The target is a DUF4240 domain-containing protein from Streptomyces.

Target sequence: MIDTFWKMVDAQLNELKKAKTADDVIKILGETREGEAFFAGGSGDDVMGALFGAGWSLEWAEADYYWLMKAPDGSQITYIEGDVYRGDKR

Starting nanobody, numbered sequentially along the chain: QVQLVESGGGPVEAGGSLRLSCAASGRTDDIHLMAWFRQAPGKEREFLSVLLLSNGAASIADSVKGRFTMSRDPAKITVYLQMNGLKPEDTAVYYCAAARRGRRGLVGDEDFYDDWGQGTQVTVSS

Predicted starting complex, target first:
Amino acid sequence: MIDTFWKMVDAQLNELKKAKTADDVIKILGETREGEAFFAGGSGDDVMGALFGAGWSLEWAEADYYWLMKAPDGSQITYIEGDVYRGDKR
Amino acid sequence: QVQLVESGGGPVEAGGSLRLSCAASGRTDDIHLMAWFRQAPGKEREFLSVLLLSNGAASIADSVKGRFTMSRDPAKITVYLQMNGLKPEDTAVYYCAAARRGRRGLVGDEDFYDDWGQGTQVTVSS
Repeated sequence: MIDTFWKMVDAQLNELKKAKTADDVIKILGETREGEAFFAGGSGDDVMGALFGAGWSLEWAEADYYWLMKAPDGSQITYIEGDVYRGDKR
Repeated sequence: QVQLVESGGGPVEAGGSLRLSCAASGRTDDIHLMAWFRQAPGKEREFLSVLLLSNGAASIADSVKGRFTMSRDPAKITVYLQMNGLKPEDTAVYYCAAARRGRRGLVGDEDFYDDWGQGTQVTVSS
């Protein structure tokens, strides 16, 4: 059970390194509501690092748990304590 | 409280390469992001890149993407800027900067960063 959970988290992070748009991110993490998902791995830095690897830029930050990134296509993701939103939701 | 020291600048011919280093010392455990900026004569400082210190992932500004890369040495708090295909327009003083956890704001802005190095001169001749 716990081993399966962390394998899922690692698989998501690997897929995020290929994400080209905000919609890709929402799909990879699993859309819970329109334009919303949740990263359960507990580390905003892990998500940020994966998206840096996919060519995203960090636009605004307060900490590892609260930030805004822009995809290569110009779409954006807001990260708040594990919650992930399409667009600028600061 | 954090000291940043850049090195590796100097004269270089157009088309050449340089690798800049920035060594951090002091209270480095609170550093979240490290960045490179440059300032050409008569111009404002220009954001070039930012690196997430926890895992070494980095983003490069569009203006230098494909020519510059940012990286770190995980064994010590040192970041690098690898500059290839240098042009006379790249002539500038290059600055290293660090932002502590809890900083709030636009990552491309100078005032987001808490600590700055003294800069290292890069001069690209034709």

All structures and binding effects here come from model predictions, so experiments might show something different.

The first mutant combined two changes in the binder's CDR3, R104L and F112L. Arg104 had rested against the target's Trp60 and Glu62, and Phe112 against its Ala61. The pair was predicted to destabilize the complex greatly, and the model could not place the mutant reliably. Losing a positive charge near a glutamate or an aromatic ring beside Ala61 could each have mattered.

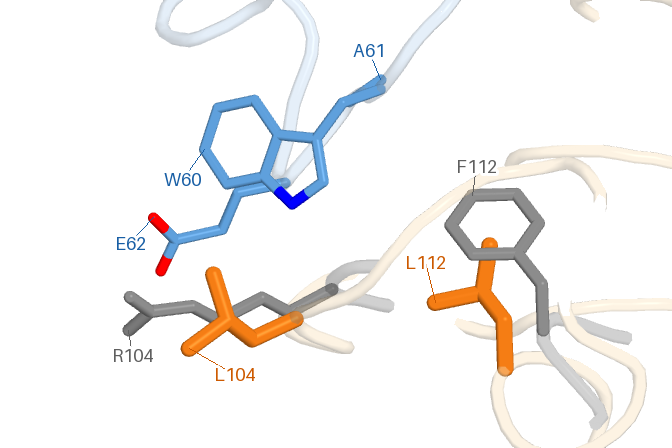
R104L and F112L near the target's Trp60, Ala61 and Glu62, with old side chains in gray, new ones in orange and target residues in blue. Throughout, dashed lines are the polar contacts of just the one model drawn; the text goes by what most predictions agree on, which may be fewer bonds.

F112S replaced the same ring over the target's Ala61, this time as a single change. Predicted binding was sharply reduced. Ser112 made no lasting contact with the target, and the binder's Arg101 switched its salt bridge from the target's Asp45 to Asp64. Serine was probably too small to cover Ala61 and support the loop.

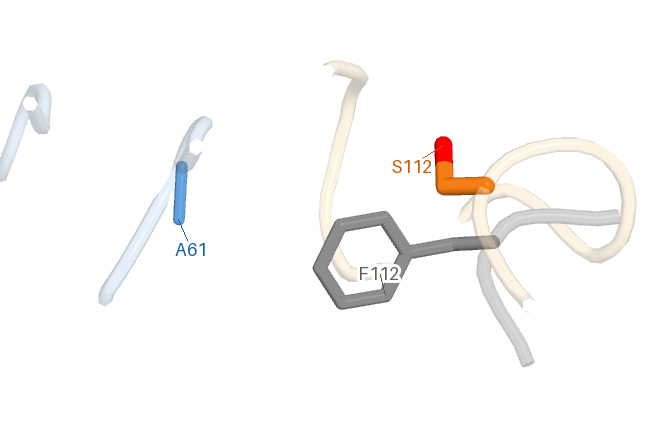
F112S beside the target's Ala61.

L52I was paired with F112Y. In CDR2, Leu52 had lain against Asp45, Met48 and Phe52 of a target helix, while Phe112 covered the target's Ala61. This mutant was a better predicted binder and became the parent. Both new residues kept the same partners, although the binder's Arg101 lost its bridge to the target's Asp45 and its Leu33 eased off the target's Leu58. Isoleucine's branching or tyrosine's hydroxyl may have refined the fit, but neither change was tested alone.

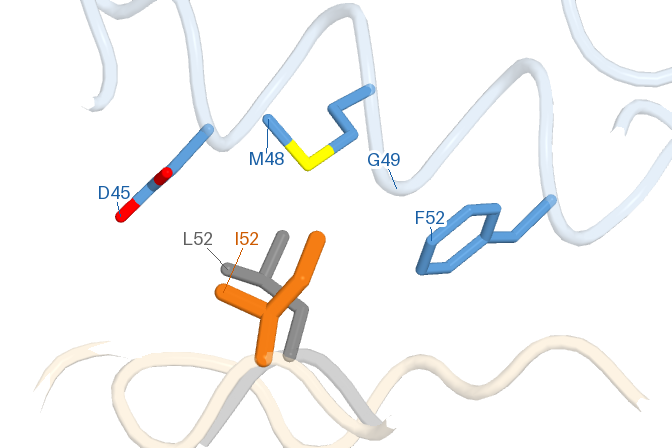
L52I with the target's Asp45, Met48, Gly49 and Phe52.

A57L and V107P were introduced together. Ala57 in CDR2 had sat against the target's Gly49 and Phe52. Val107 in CDR3 had lain along the target strand from Leu58 to Trp60, forming a backbone hydrogen bond with Glu59. Predicted binding was much weaker, and no dependable binding mode emerged. Proline lacks the amide hydrogen used in strand pairing, and leucine may have crowded the helix, so either could have been responsible.

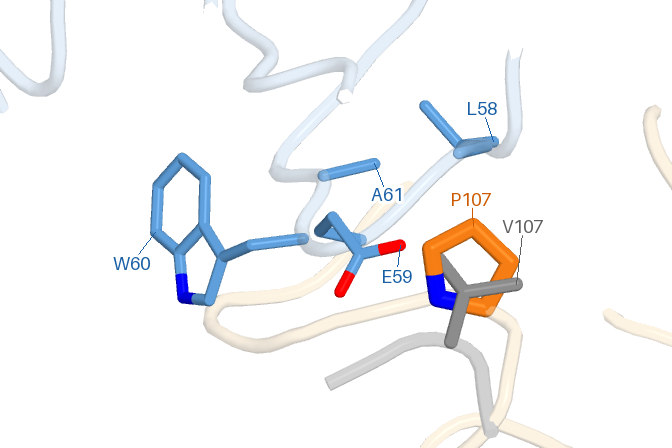
V107P, laid onto the parent's pose, with the target's Leu58, Glu59, Trp60 and Ala61.

In CDR1, H32Y replaced a histidine that hydrogen-bonded to the target's Asp45 and touched its Ala63 and Asp64. The result was a far poorer predicted binder. Tyr32 kept all these interactions and added a hydrogen bond to the Asp64 backbone, while the binder's Ala57 came away from the target's Phe52. The contacts do not readily explain so large a drop.

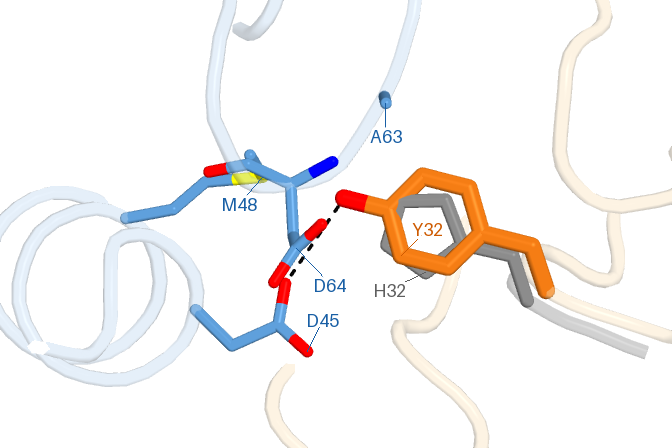
H32Y among the target's Asp45, Met48, Ala63 and Asp64.

The binder's Ser59, changed in S59L, had touched the target's Phe52 and hydrogen-bonded to the backbone of its Trp56. Leucine here was predicted to destabilize the complex severely. It reached the target's Phe52 and Ser57 but could not make the hydrogen bond, and the binder's Ala57 and Val107 each lost a contact. A bulky nonpolar group beside exposed target backbone may have disturbed the surrounding fit.

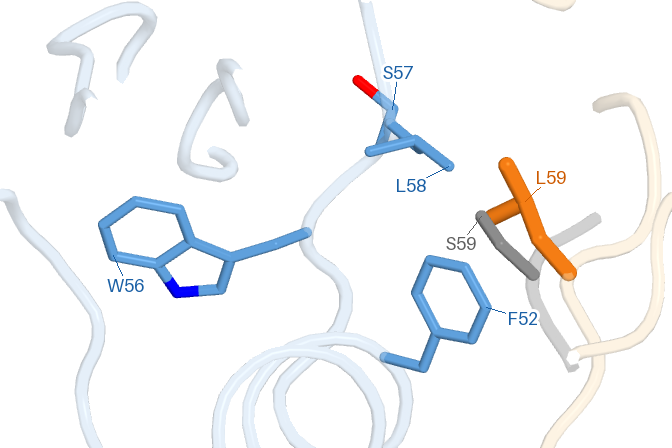
S59L next to the target's Phe52, Trp56, Ser57 and Leu58.

G105M added a side chain to a CDR3 glycine whose backbone hydrogen-bonded to that of the target's Ala61. Predicted binding became much weaker. The bond disappeared, and Met105 only grazed the target's Glu59 and Trp60. The binder's Arg104 gained interactions with the target's Glu62 and Tyr66, but CDR1 and CDR2 lost contacts. Close pairing with the strand probably depended on glycine's small size and flexibility.

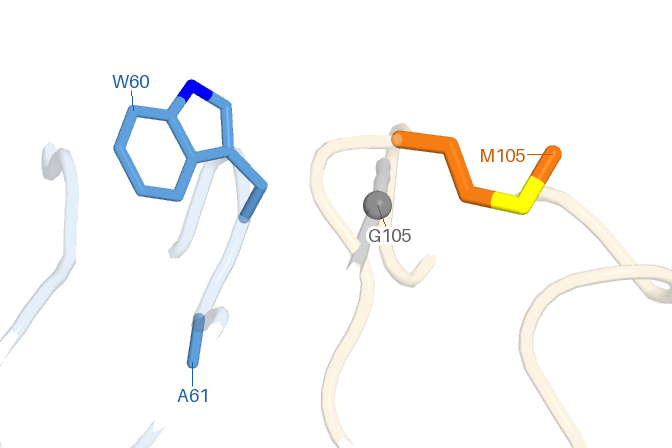
G105M by the target's Trp60 and Ala61.

H32W returned to the binder histidine that bonded to the target's Asp45 and lay against its Ala63 and Asp64. Predicted binding was improved, and the change was carried forward. Trp32 gave up the hydrogen bond but extended its packing to the target's Met48 and Ala61. The binder's Arg104 also formed a salt bridge with the target's Glu62, while its Ser59 lost the bond to the target's Trp56. The broad indole seemed to span the space between helix and strand in a way that neither histidine nor tyrosine had.

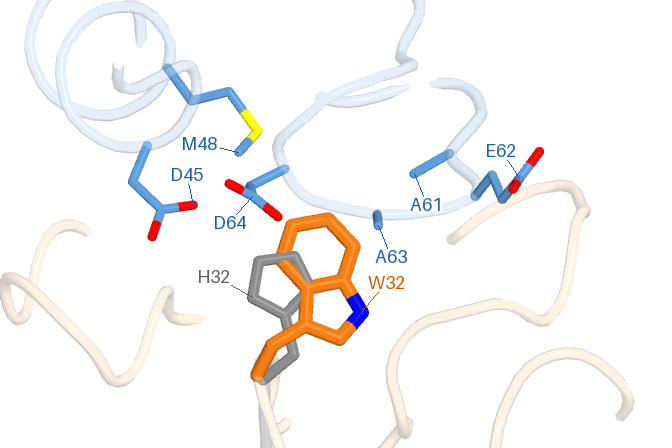
H32W with the target's Asp45, Met48, Ala61, Glu62, Ala63 and Asp64.

Gly102 in CDR3 shared a backbone hydrogen bond with the target's Glu62, and G102L gave it a branched side chain. This was a poorer predicted binder than the parent. The bond survived, but leucine added no contact, and the binder's Arg101 moved off the target's Ala63. A side chain here may have strained the local turn.

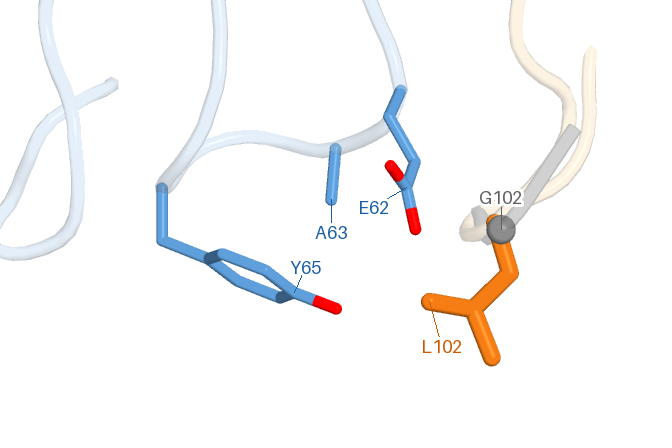
G102L alongside the target's Glu62, Ala63 and Tyr65.

S54R altered a CDR2 serine that hydrogen-bonded to the target's Asp45. Predicted binding was essentially unchanged, and the parent was retained. Arg54 formed salt bridges with the target's Asp45 and Asp46 and a hydrogen bond with its Ser43. The charge suited this acidic patch, but the cost of stripping water from a flexible side chain and fixing it in place may have offset the gain.

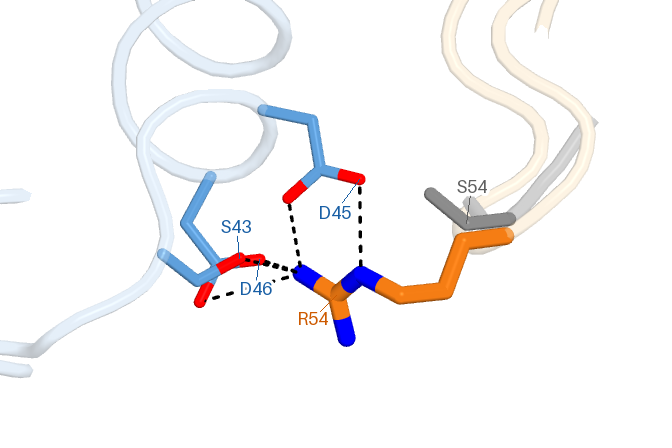
S54R near the target's Ser43, Asp45 and Asp46.

L33F enlarged a CDR1 residue that only brushed the target's Leu58. It was predicted to destabilize the complex. Phe33 reached both Met48 and Leu58 of the target, but the binder's Trp32 lost Met48 while gaining Asp45 and Glu62, and two CDR3 contacts were lost. The new ring probably competed with the tryptophan for space.

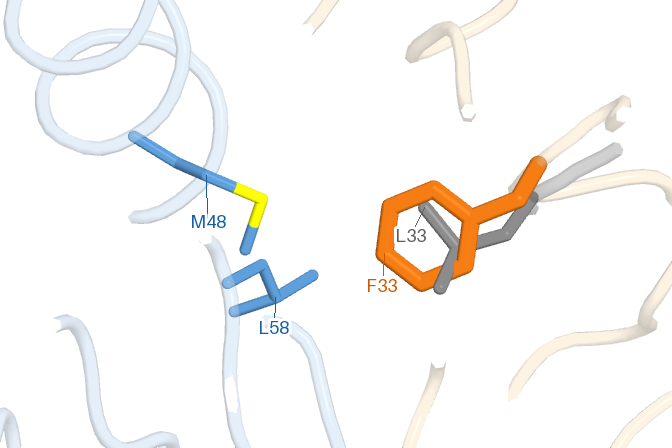
L33F with the target's Met48 and Leu58.

The next mutant carried S59R and Y112N. In the parent, Ser59 touched the target's Phe52 and Tyr112 covered its Ala61. Predicted binding was greatly reduced. Arg59 stayed on Phe52 and hydrogen-bonded to the target's Trp56 backbone, whereas Asn112 had no persistent partner, and the binder's Leu106 and Val107 lost contacts with the strand. The resemblance to F112S suggested that losing the ring mattered, though arginine may also have contributed.

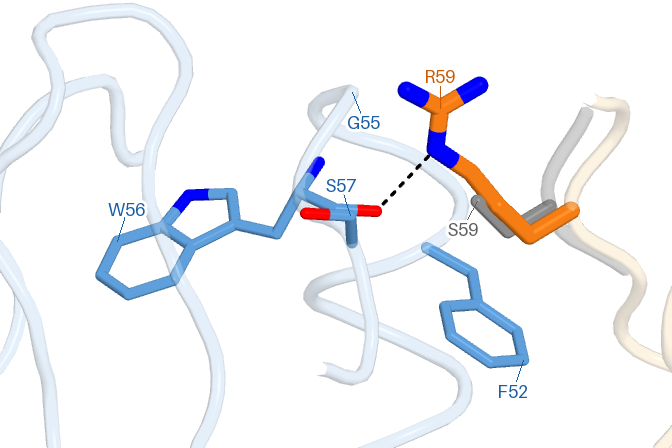
S59R beside the target's Phe52, Gly55, Trp56 and Ser57.

I52R put a charged residue where the binder's isoleucine had nestled against the target's Asp45, Met48 and Phe52. Predicted binding was far weaker, and the model did not settle on a position for the nanobody. Although Asp45 offered an opposite charge, the rest of this site is hydrophobic and probably could not accommodate a long, charged side chain.

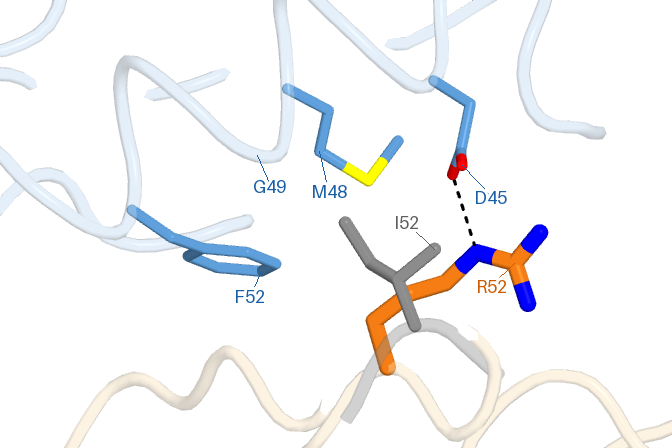
I52R with the target's Asp45, Met48, Gly49 and Phe52.

G105R again replaced the binder glycine paired with the backbone of the target's Ala61. The mutant was a much poorer predicted binder, with no trustworthy docked structure. Together with the methionine result, this suggested that the position had little room for a long side chain, whether charged or nonpolar.

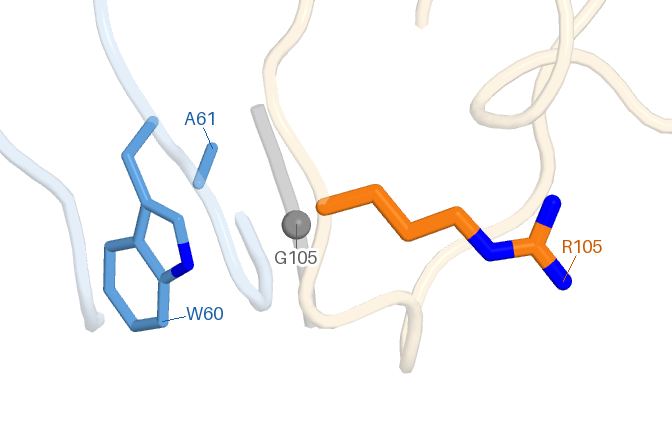
G105R near the target's Trp60 and Ala61.

In CDR3, R101P removed an arginine that touched the target's Ala63 and formed a salt bridge with its Asp64. The change was predicted to stabilize the complex, and this mutant became the parent. Pro101 kept the Ala63 contact without the bridge. The binder's Trp32 gained a hydrogen bond to the target's Asp45 and a contact with its Glu62, and the binder's Arg104 reached the target's Tyr66. Proline may have stiffened the loop in a suitable shape while leaving the tryptophan more room.

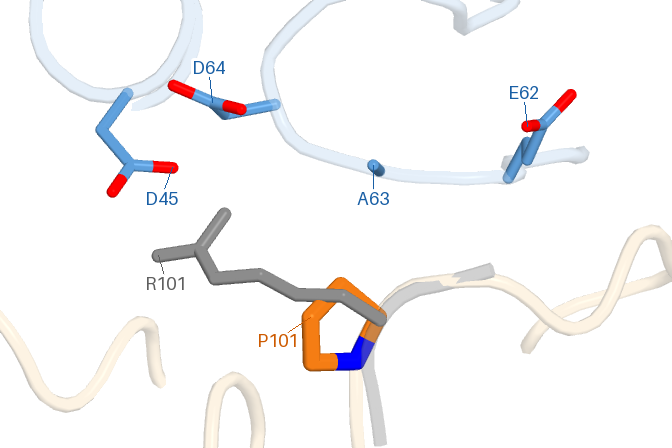
R101P with the target's Asp45, Glu62, Ala63 and Asp64.

I52T was combined with R103Y. The binder's Ile52 had been seated on the target's Asp45, Met48 and Phe52, whereas Arg103 only skimmed the target's Ala61 and Glu62. Predicted binding was heavily reduced. Thr52 hydrogen-bonded to Asp45 but lost the hydrophobic packing, and Tyr103 remained as peripheral as the arginine. The lost packing seemed the likelier cause, although the two changes were not separated.

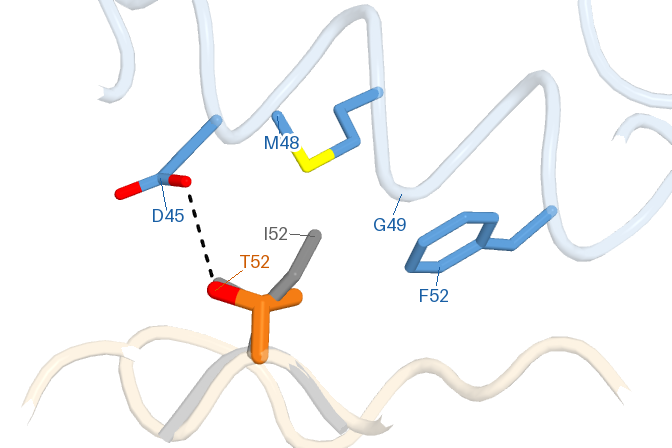
I52T by the target's Asp45, Met48, Gly49 and Phe52.

G102R placed a positive charge on the binder residue whose backbone bonded to the target's Glu62. It was predicted to destabilize the complex substantially. The backbone bond persisted and the binder's Arg103 added another, but no new salt bridge formed. The binder's Trp32, Pro101 and Arg104 each lost a contact. As with leucine, replacing this glycine appeared to shift its neighbors out of place.

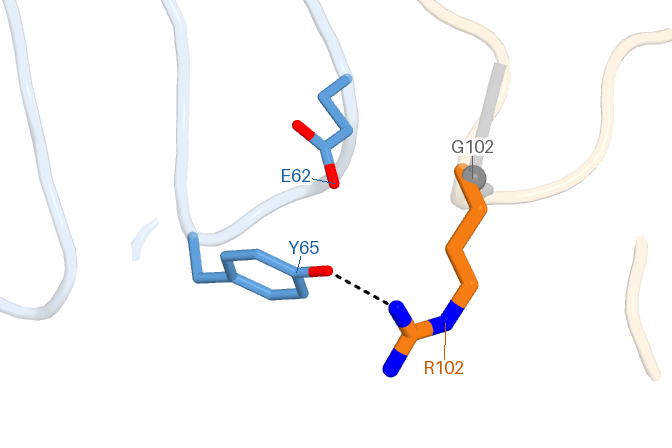
G102R next to the target's Glu62 and Tyr65.

W32M exchanged the binder's indole for a flexible chain. Trp32 had hydrogen-bonded to the target's Asp45 and contacted its Met48 and the stretch from Ala61 to Asp64. Predicted binding was much weaker. Met32 retained only Ala63 and Asp64, and the binder's Arg104 left the target's Tyr66. Methionine evidently lacked the breadth to fill the site and had no donor for Asp45.

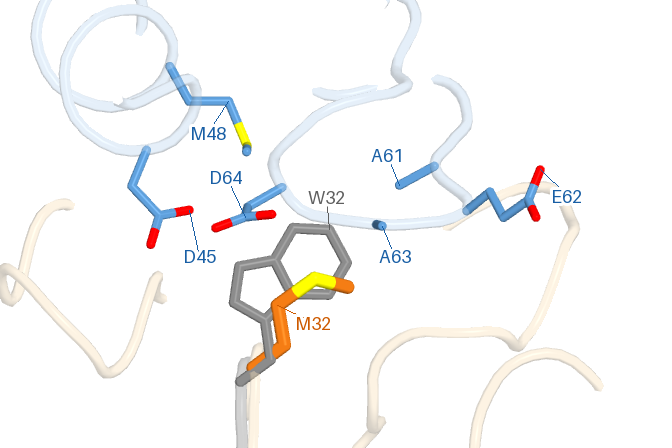
W32M among the target's Asp45, Met48, Ala61, Glu62, Ala63 and Asp64.

L33W put a tryptophan in place of the binder leucine that lightly touched the target's Leu58. This produced a far poorer predicted binder, for which the model found no convincing arrangement. Following the smaller loss with phenylalanine, it suggested that crowding beside the binder's Trp32 worsened with ring size.

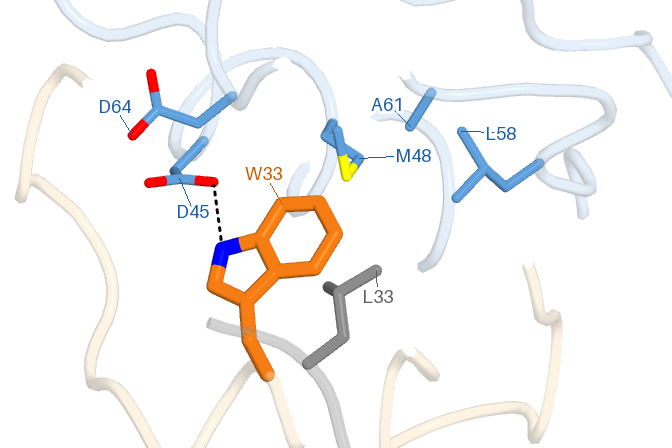
L33W with the target's Asp45, Met48, Leu58, Ala61 and Asp64.

The best design carried H32W, L52I, R101P and F112Y. It was a far better predicted binder than the starting nanobody, and its interface was modelled with confidence.

Final sequence: QVQLVESGGGPVEAGGSLRLSCAASGRTDDIWLMAWFRQAPGKEREFLSVLILSNGAASIADSVKGRFTMSRDPAKITVYLQMNGLKPEDTAVYYCAAARPGRRGLVGDEDYYDDWGQGTQVTVSS

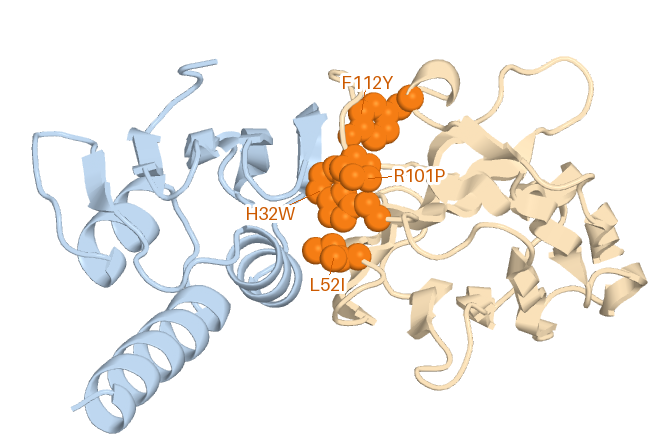
The whole final complex, with the target in pale blue, the binder in pale orange and the side chains that differ from the start as orange spheres.

Against this target, the predictions favor a binder that covers the helix face from Asp45 to Phe52 and pairs with the strand from Leu58 to Glu62. On the helix side, they favor a compact hydrophobic residue such as isoleucine at binder position 52, with Ser54 and Asn55 hydrogen-bonding to the target's Asp45, and the small Ala57 and Ser59 against the target's Phe52. Tryptophan at binder position 32 links helix and strand, with leucine preferred to an aromatic ring at 33. In CDR3, they favor proline at 101, glycines at 102 and 105, and an aromatic residue at 112 over the target's Ala61. The binder's Arg104, Leu106 and Val107 complete the contact around the target's Trp60, with Val107 supplying another backbone bond.

The predictions argue against replacing those two glycines with large residues, putting charge at binder position 52, placing leucine at 59, or using a small polar residue at 112. Despite the target's acidic surface, added arginines brought no predicted gain, and close fit with intact backbone pairing appeared to matter more than extra salt bridges.